Antibody Fv variants against a Providencia glutaredoxin domain-containing protein

Target: MENKLSQNVIIYTTPTCPDCRQLKEWLTKMYIPFEERDLTDPHIMAEAKARTGVRVAPITLIGDKVFYGTFISQKPDLIVALGL

Starting Fv, numbered sequentially along each chain: VH: QVQLVESGGGVVRPGRSLRLSCAASGFTLSDYEMNWVRQAPGKGLEWVAYIEHVEGNTYYRDSVKGRFTISRDDSKNTLYLQMNSLRTEDTAVYYCARDVELQGEDYIPFSYMDVWGLGTTVTVSS VL: DIVMTQSPLSLSVTPGEPASISCRSSQSLVFSSGHSDLDWYLQKPGHSPQLLIYLVSNRFSGVPDRFSGSGSGTEYTLKISRVEAEDVGVYYCMQGMLTPLTFGQGTKLEIK

The two are predicted to dock like this:
Amino acid sequence: MENKLSQNVIIYTTPTCPDCRQLKEWLTKMYIPFEERDLTDPHIMAEAKARTGVRVAPITLIGDKVFYGTFISQKPDLIVALGL
Amino acid sequence: QVQLVESGGGVVRPGRSLRLSCAASGFTLSDYEMNWVRQAPGKGLEWVAYIEHVEGNTYYRDSVKGRFTISRDDSKNTLYLQMNSLRTEDTAVYYCARDVELQGEDYIPFSYMDVWGLGTTVTVSS
Amino acid sequence: DIVMTQSPLSLSVTPGEPASISCRSSQSLVFSSGHSDLDWYLQKPGHSPQLLIYLVSNRFSGVPDRFSGSGSGTEYTLKISRVEAEDVGVYYCMQGMLTPLTFGQGTKLEIK
């Protein structure tokens, strides 16, 4: 039986994005560790497009799974993906 | 003054290749993200491919992946579409289009195609 | 892929009367701050497409103020307050949120 592993959670955000703030606040409240990458860096934007095909913020990656759109629209699927 | 002019279209048999060119004037091609969009006779617009300017990554609609290659030559200020293994369903007018990436109120990039070429016709028939 | 569906596909309008074109997406186009990545293009007869409206409601440079856009979620509308002869052509909505980029089928506007 494998140990319970932290899922690799990456979020692509911008500094002033309200849904990005809500996403970060929720993940923090739920004690989910995450890596934040800033889409205002053109190389990060290019990376996000290449990895996900998504061209807008916020983007959540959990392993290979991609979630995007408003925080409220992502949340039900994030709950399932994170086992919450 | 900003202009895009496509060339290289023609009539070919299925399975053959064509290379389309899109000559840019009035701006530096490598500062912009560039698209190919096609339109079959009597049909609507269909996005084909895109090249972004930061890393040079390319993106394709599924029906052309592995057959078409988008590229550019910065020294000639020209965009290309290499079309291999052409099929009758590839018959269309091909437009190149400049994509302008704007930073929005929240620094969220979004983009729209502000300059379109004149189109070049590709006919694939037996 | 995000499927874009326009209605009506054809529209015949008396000059000076309003016109309205709907665009529905197979999934929400809404992202942060309530923006939607939905643009409108016009292709006049015999011409290349031209941008009319970006991000739902922003008129591109030189576009007359009789054109307006609205919508959110999966439903978007282009309105022409008073149709003029120069407005004939095919109108396309397009989503830019997810690759592949996708257009609606087009709505042909004609003068009655």

All structures and binding effects described here came from computation rather than measurement.

Trial 1. Light-chain S32->L replaced a CDR-L1 serine that rested against target C17 and hydrogen-bonded to the backbones of D19 and A57. Predicted binding was sharply reduced. Leucine kept the C17 contact but lost both bonds, suggesting that this site needed a small polar residue.

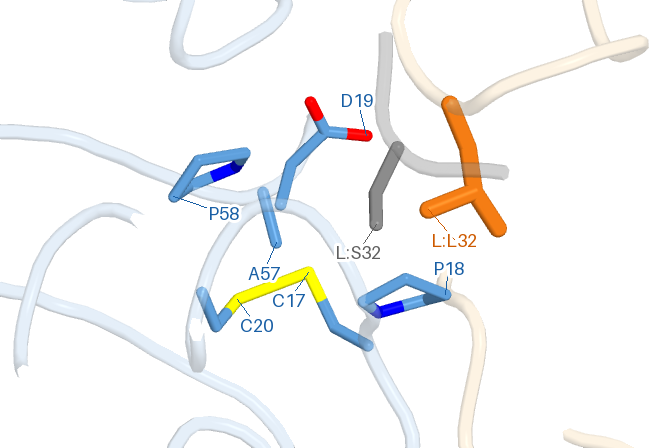
Light-chain S32->L, with the old side chain gray, the new one orange, and target residues including C17, D19 and A57 blue. Throughout, dashed lines are the polar contacts of just the one model drawn; the discussion ignores those that don't recur across predictions.

Trial 2. Heavy-chain E33->D shortened a CDR-H1 side chain that formed a salt bridge with target K49. Predicted binding improved, and the variant became the current lead. The bridge persisted, and light-chain D37 gained contact with target V56. The shorter acid may have held the lysine with less loss of flexibility.

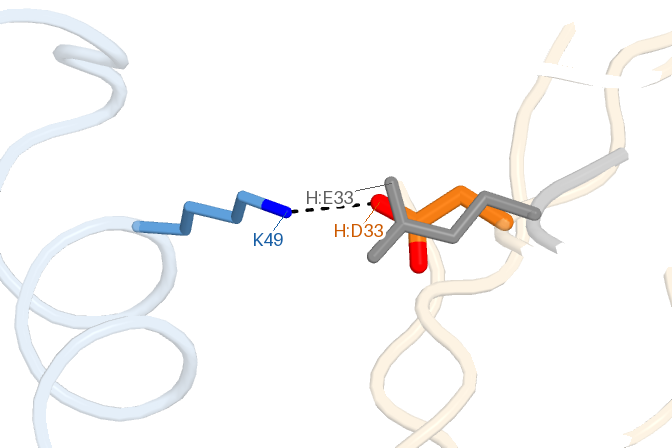
Heavy-chain E33->D beside target K49.

Trial 3. Heavy-chain N57->L changed a CDR-H2 residue that only grazed target A46 and A50. The mutation reduced predicted binding. Leucine made equally scant contact with those helical alanines, so the contacts did not explain the loss.

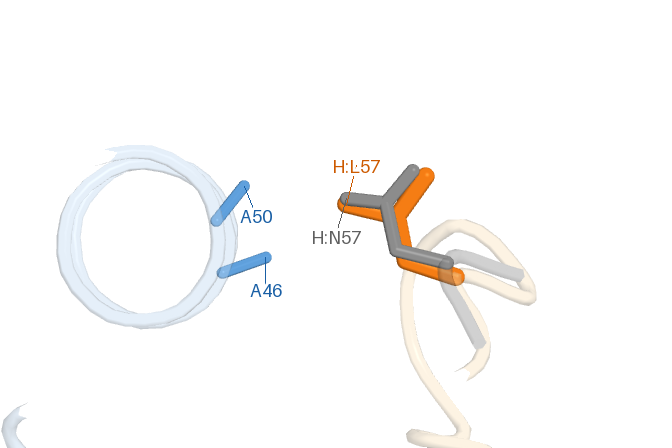
Heavy-chain N57->L near target A46 and A50.

Trial 4. Heavy-chain E55->H and D106->S were made together. In CDR-H2, E55 had hydrogen-bonded to target H43 and leaned on A46, while D106 in CDR-H3 had just brushed target T16 and C17. Predicted binding fell far below that of the current lead. The new histidine scarcely reached its partners. The serine's backbone bonded to target T16, but heavy-chain E105 lost its own bond there, and light-chain S32 lost one to target D19. Removing the acid beside target H43 was a plausible cause, though neither mutation was tested alone.

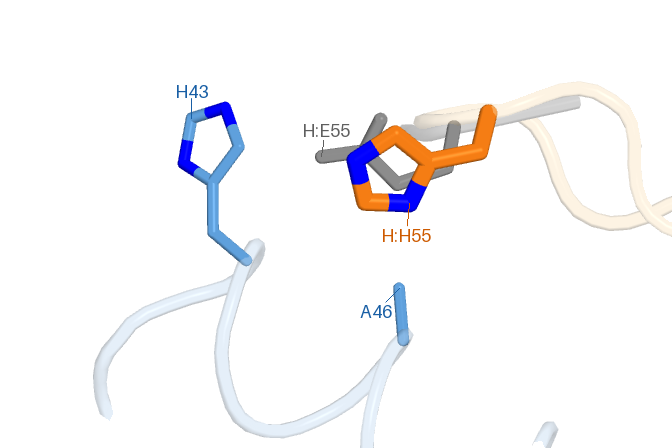
Heavy-chain E55->H with target H43 and A46.

Trial 5. Heavy-chain E101->L replaced a CDR-H3 salt-bridge partner of target K49, and light-chain G96->K replaced a CDR-L3 glycine in marginal contact with target R55. Together they reduced predicted binding. The leucine merely skimmed target M45, while the lysine's backbone and heavy-chain Y50 hydrogen-bonded to target R55. The lost bridge, or added positive charge near an arginine, may have outweighed those bonds.

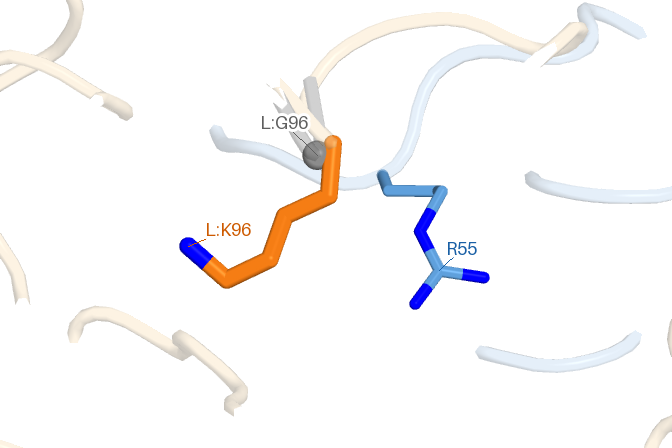
Light-chain G96->K beside target R55.

Trial 6. Heavy-chain Q103->F altered a CDR-H3 residue with no consistent target contact. Predicted binding was improved, making this the current lead. The ring settled against target T14, L39, T40 and M45. Nearby, heavy-chain D106 gained a backbone bond with target C17 and contact with P18, and heavy-chain Y107 reached target P15, although heavy-chain E105 lost its bond to target T16. Covering a partly hydrophobic patch probably drove the gain.

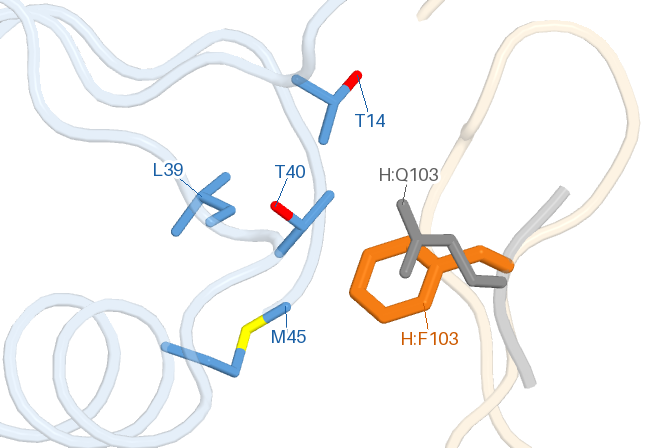
Heavy-chain Q103->F among target T14, L39, T40 and M45.

Trial 7. Light-chain F31->L exchanged a CDR-L1 residue that lay against target V56 and shared a backbone hydrogen bond with T70. Predicted binding was reduced. Leucine retained only the V56 contact, light-chain S33 let go of target P18 and D19, and light-chain D37 left target V56. The ring may have helped position the whole loop.

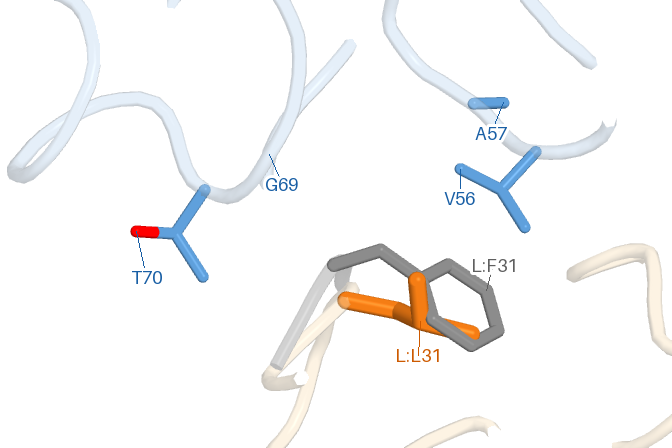
Light-chain F31->L with target V56, A57, G69 and T70.

Trial 8. Heavy-chain S111->A was paired with light-chain F31->N. The CDR-H3 serine had hydrogen-bonded to target R55, and the phenylalanine had engaged target V56 and T70. The pair lowered predicted binding. Alanine lacked the hydroxyl for that bond, and asparagine kept V56 but lost T70. Light-chain S33 and D37 also lost packing contacts. Either mutation could have been responsible.

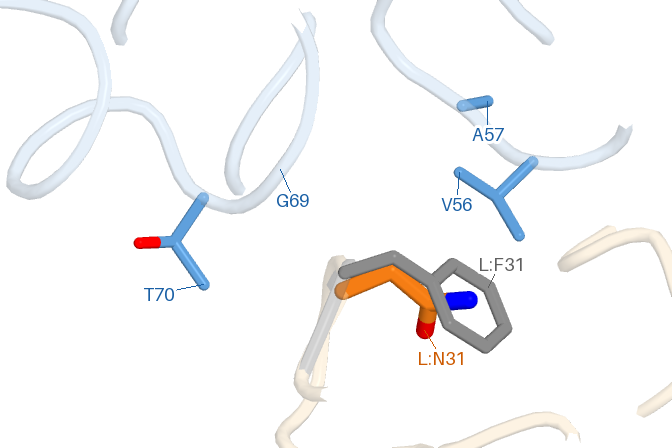
Light-chain F31->N with target V56, A57, G69 and T70.

Trial 9. Heavy-chain Y50->W enlarged a CDR-H2 ring that rested on target R55. Predicted binding was essentially unchanged, and the current lead stood. Tryptophan touched target K49 as well as R55, and heavy-chain E101 reached target M45, but the extra contact apparently added little.

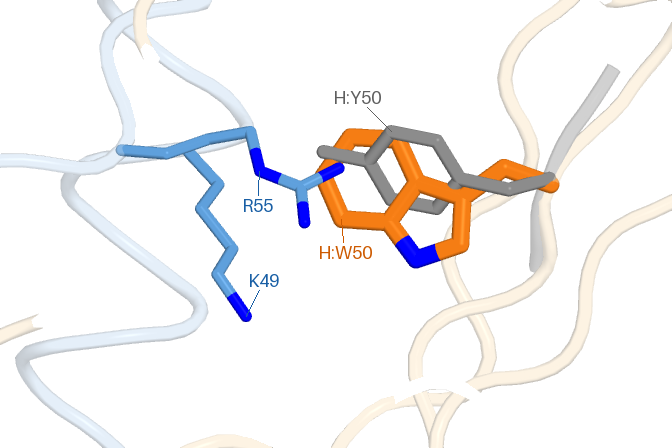
Heavy-chain Y50->W beside target K49 and R55.

Trial 10. Heavy-chain Y107->F removed the hydroxyl from a CDR-H3 residue that contacted target P15 and T40 and bonded through its backbone to T14. Predicted binding stayed about level, so the mutation was not kept. Only the T40 contact disappeared, suggesting that neither it nor the hydroxyl mattered much.

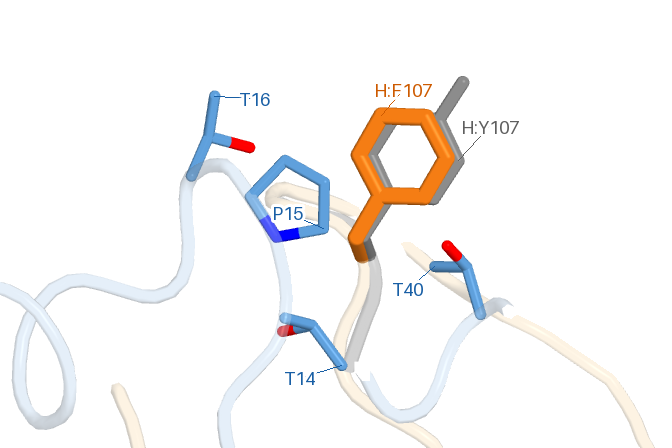
Heavy-chain Y107->F near target T14, P15, T16 and T40.

Trial 11. Light-chain L98->N and T99->R changed neighbors in CDR-L3. The leucine had nestled against target V54 and Y68, and the threonine had hydrogen-bonded to the backbone of target G53 through both backbone and side chain. Predicted binding was greatly reduced. The complex could not be modelled reliably, leaving the new contacts unknown. Lost hydrophobic packing or a bulky positive residue near target K49 and R55 might have contributed.

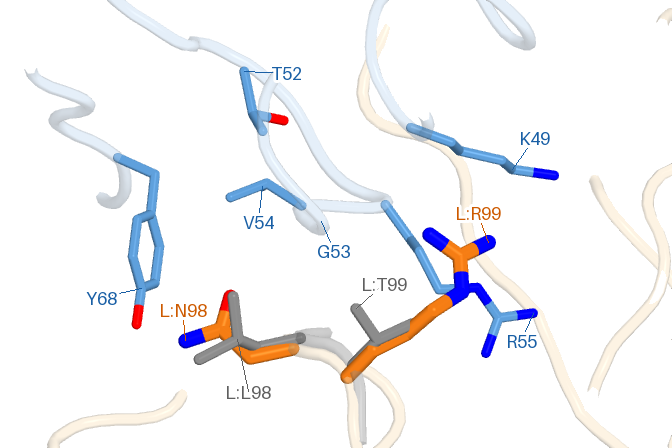
Light-chain L98->N and T99->R laid onto the earlier design's pose, near target G53, V54, R55 and Y68.

Trial 12. Light-chain F31->W enlarged the residue that met target V56 and bonded to the backbone of T70. A large reduction in predicted binding followed. Tryptophan touched target V56, A57 and G69, but the T70 bond went, as did the contact between light-chain D37 and target V56. The larger ring probably crowded a site better shaped for phenylalanine.

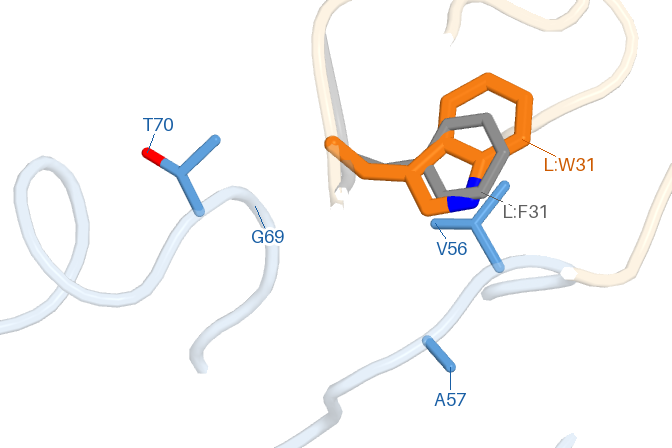
Light-chain F31->W with target V56, A57, G69 and T70.

Trial 13. Heavy-chain Y107->S removed the ring from the residue contacting target T14, P15 and T40. This left predicted binding roughly unchanged and the current lead in place. Serine kept the T14 backbone bond and added backbone and side-chain hydrogen bonds to target T16, which may have offset the lost packing.

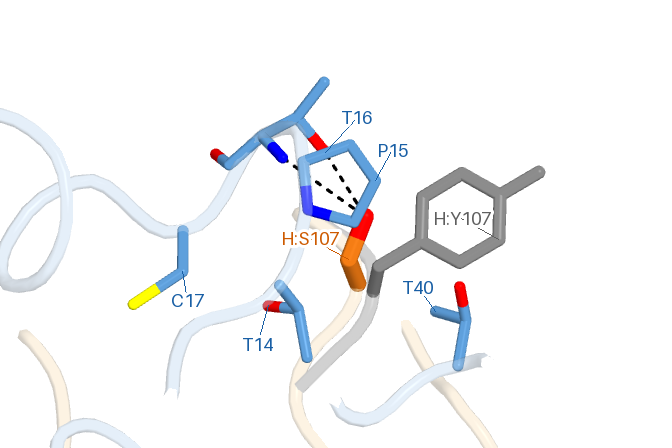
Heavy-chain Y107->S near target T14, P15, T16, C17 and T40.

Trial 14. Heavy-chain Y107->D came with light-chain S33->G. The tyrosine had contacted target T14, P15 and T40, while the CDR-L1 serine had touched target P18 and bonded through its backbone to D19. Predicted binding improved, and both mutations entered the current lead. Aspartate lay against target T14 and P15 and hydrogen-bonded to T14 and T16, while glycine kept the D19 bond but gave up P18. Aspartate's mix of packing and bonding may have helped, as may glycine's backbone freedom, but their effects were not separated.

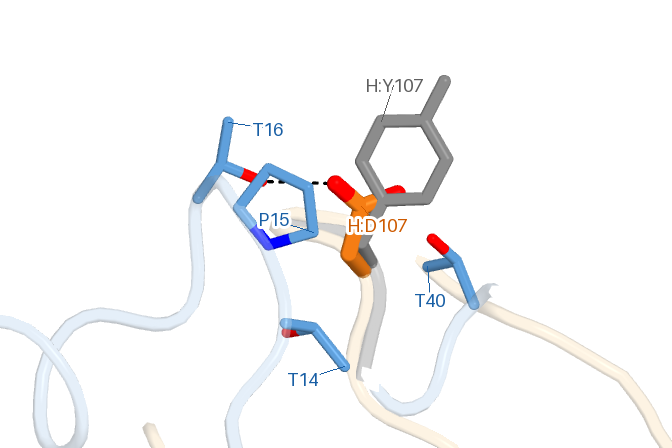
Heavy-chain Y107->D near target T14, P15, T16 and T40.

Trial 15. Light-chain F31->L was repeated on the current lead, where phenylalanine contacted only target V56. Predicted binding was again reduced. Leucine still met V56, but light-chain S32 lost its bond with target A57, light-chain T99 its packing against target G53, and heavy-chain Y50 its bond to target R55. With the bond to target T70 already absent, the ring's shape seemed the likelier reason for this position's sensitivity.

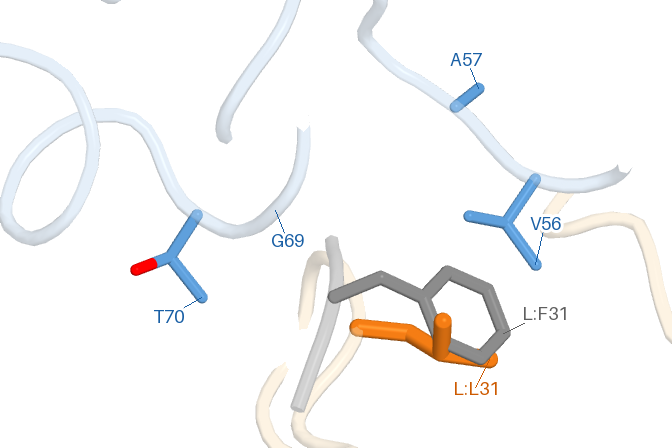
Light-chain F31->L beside target V56, A57, G69 and T70.

The best design overall came from trial 14 and carried heavy-chain E33->D, Q103->F and Y107->D with light-chain S33->G. Its predicted binding was greatly improved over the start, and its interface was modelled with confidence.

Final Fv: VH: QVQLVESGGGVVRPGRSLRLSCAASGFTLSDYDMNWVRQAPGKGLEWVAYIEHVEGNTYYRDSVKGRFTISRDDSKNTLYLQMNSLRTEDTAVYYCARDVELFGEDDIPFSYMDVWGLGTTVTVSS VL: DIVMTQSPLSLSVTPGEPASISCRSSQSLVFSGGHSDLDWYLQKPGHSPQLLIYLVSNRFSGVPDRFSGSGSGTEYTLKISRVEAEDVGVYYCMQGMLTPLTFGQGTKLEIK

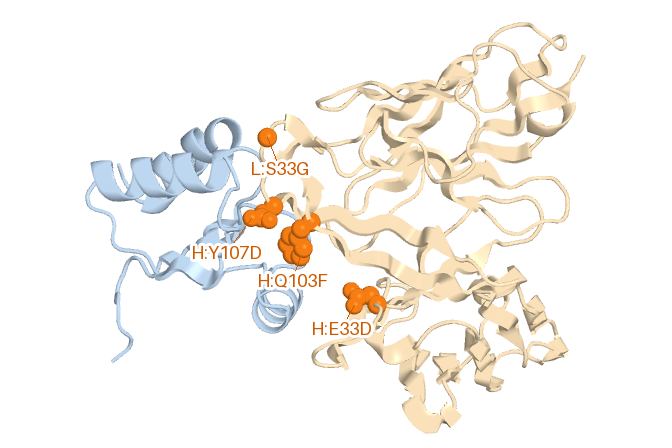
The whole final complex, with the target pale blue, the binder pale orange, and side chains differing from the start as orange spheres.

The predictions favored acids facing the target's basic residues: heavy-chain D33 and E101 at target K49, heavy-chain D99 at target R55, and heavy-chain E55 at target H43. The hydroxyls of heavy-chain Y50 and S111 also bonded to target R55. Among these heavy-chain positions, D99 was never varied, and E55, E101 and S111 were changed only in pairs. An aromatic ring was favored at heavy-chain 103, against target L39 and M45. Heavy-chain 107 tolerated aromatic or small polar residues, with aspartate favored alongside light-chain G33.

On the light chain, the predictions favored phenylalanine at 31 against target V56 and a small hydrogen-bonding residue at 32 beside target D19, while light-chain M97, L98 and T99 supplied packing and backbone bonds along target G53 to V56. They argued against resizing light-chain F31, placing leucine at light-chain 32 or heavy-chain 57, and combining a polar residue at light-chain 98 with a large basic one at 99.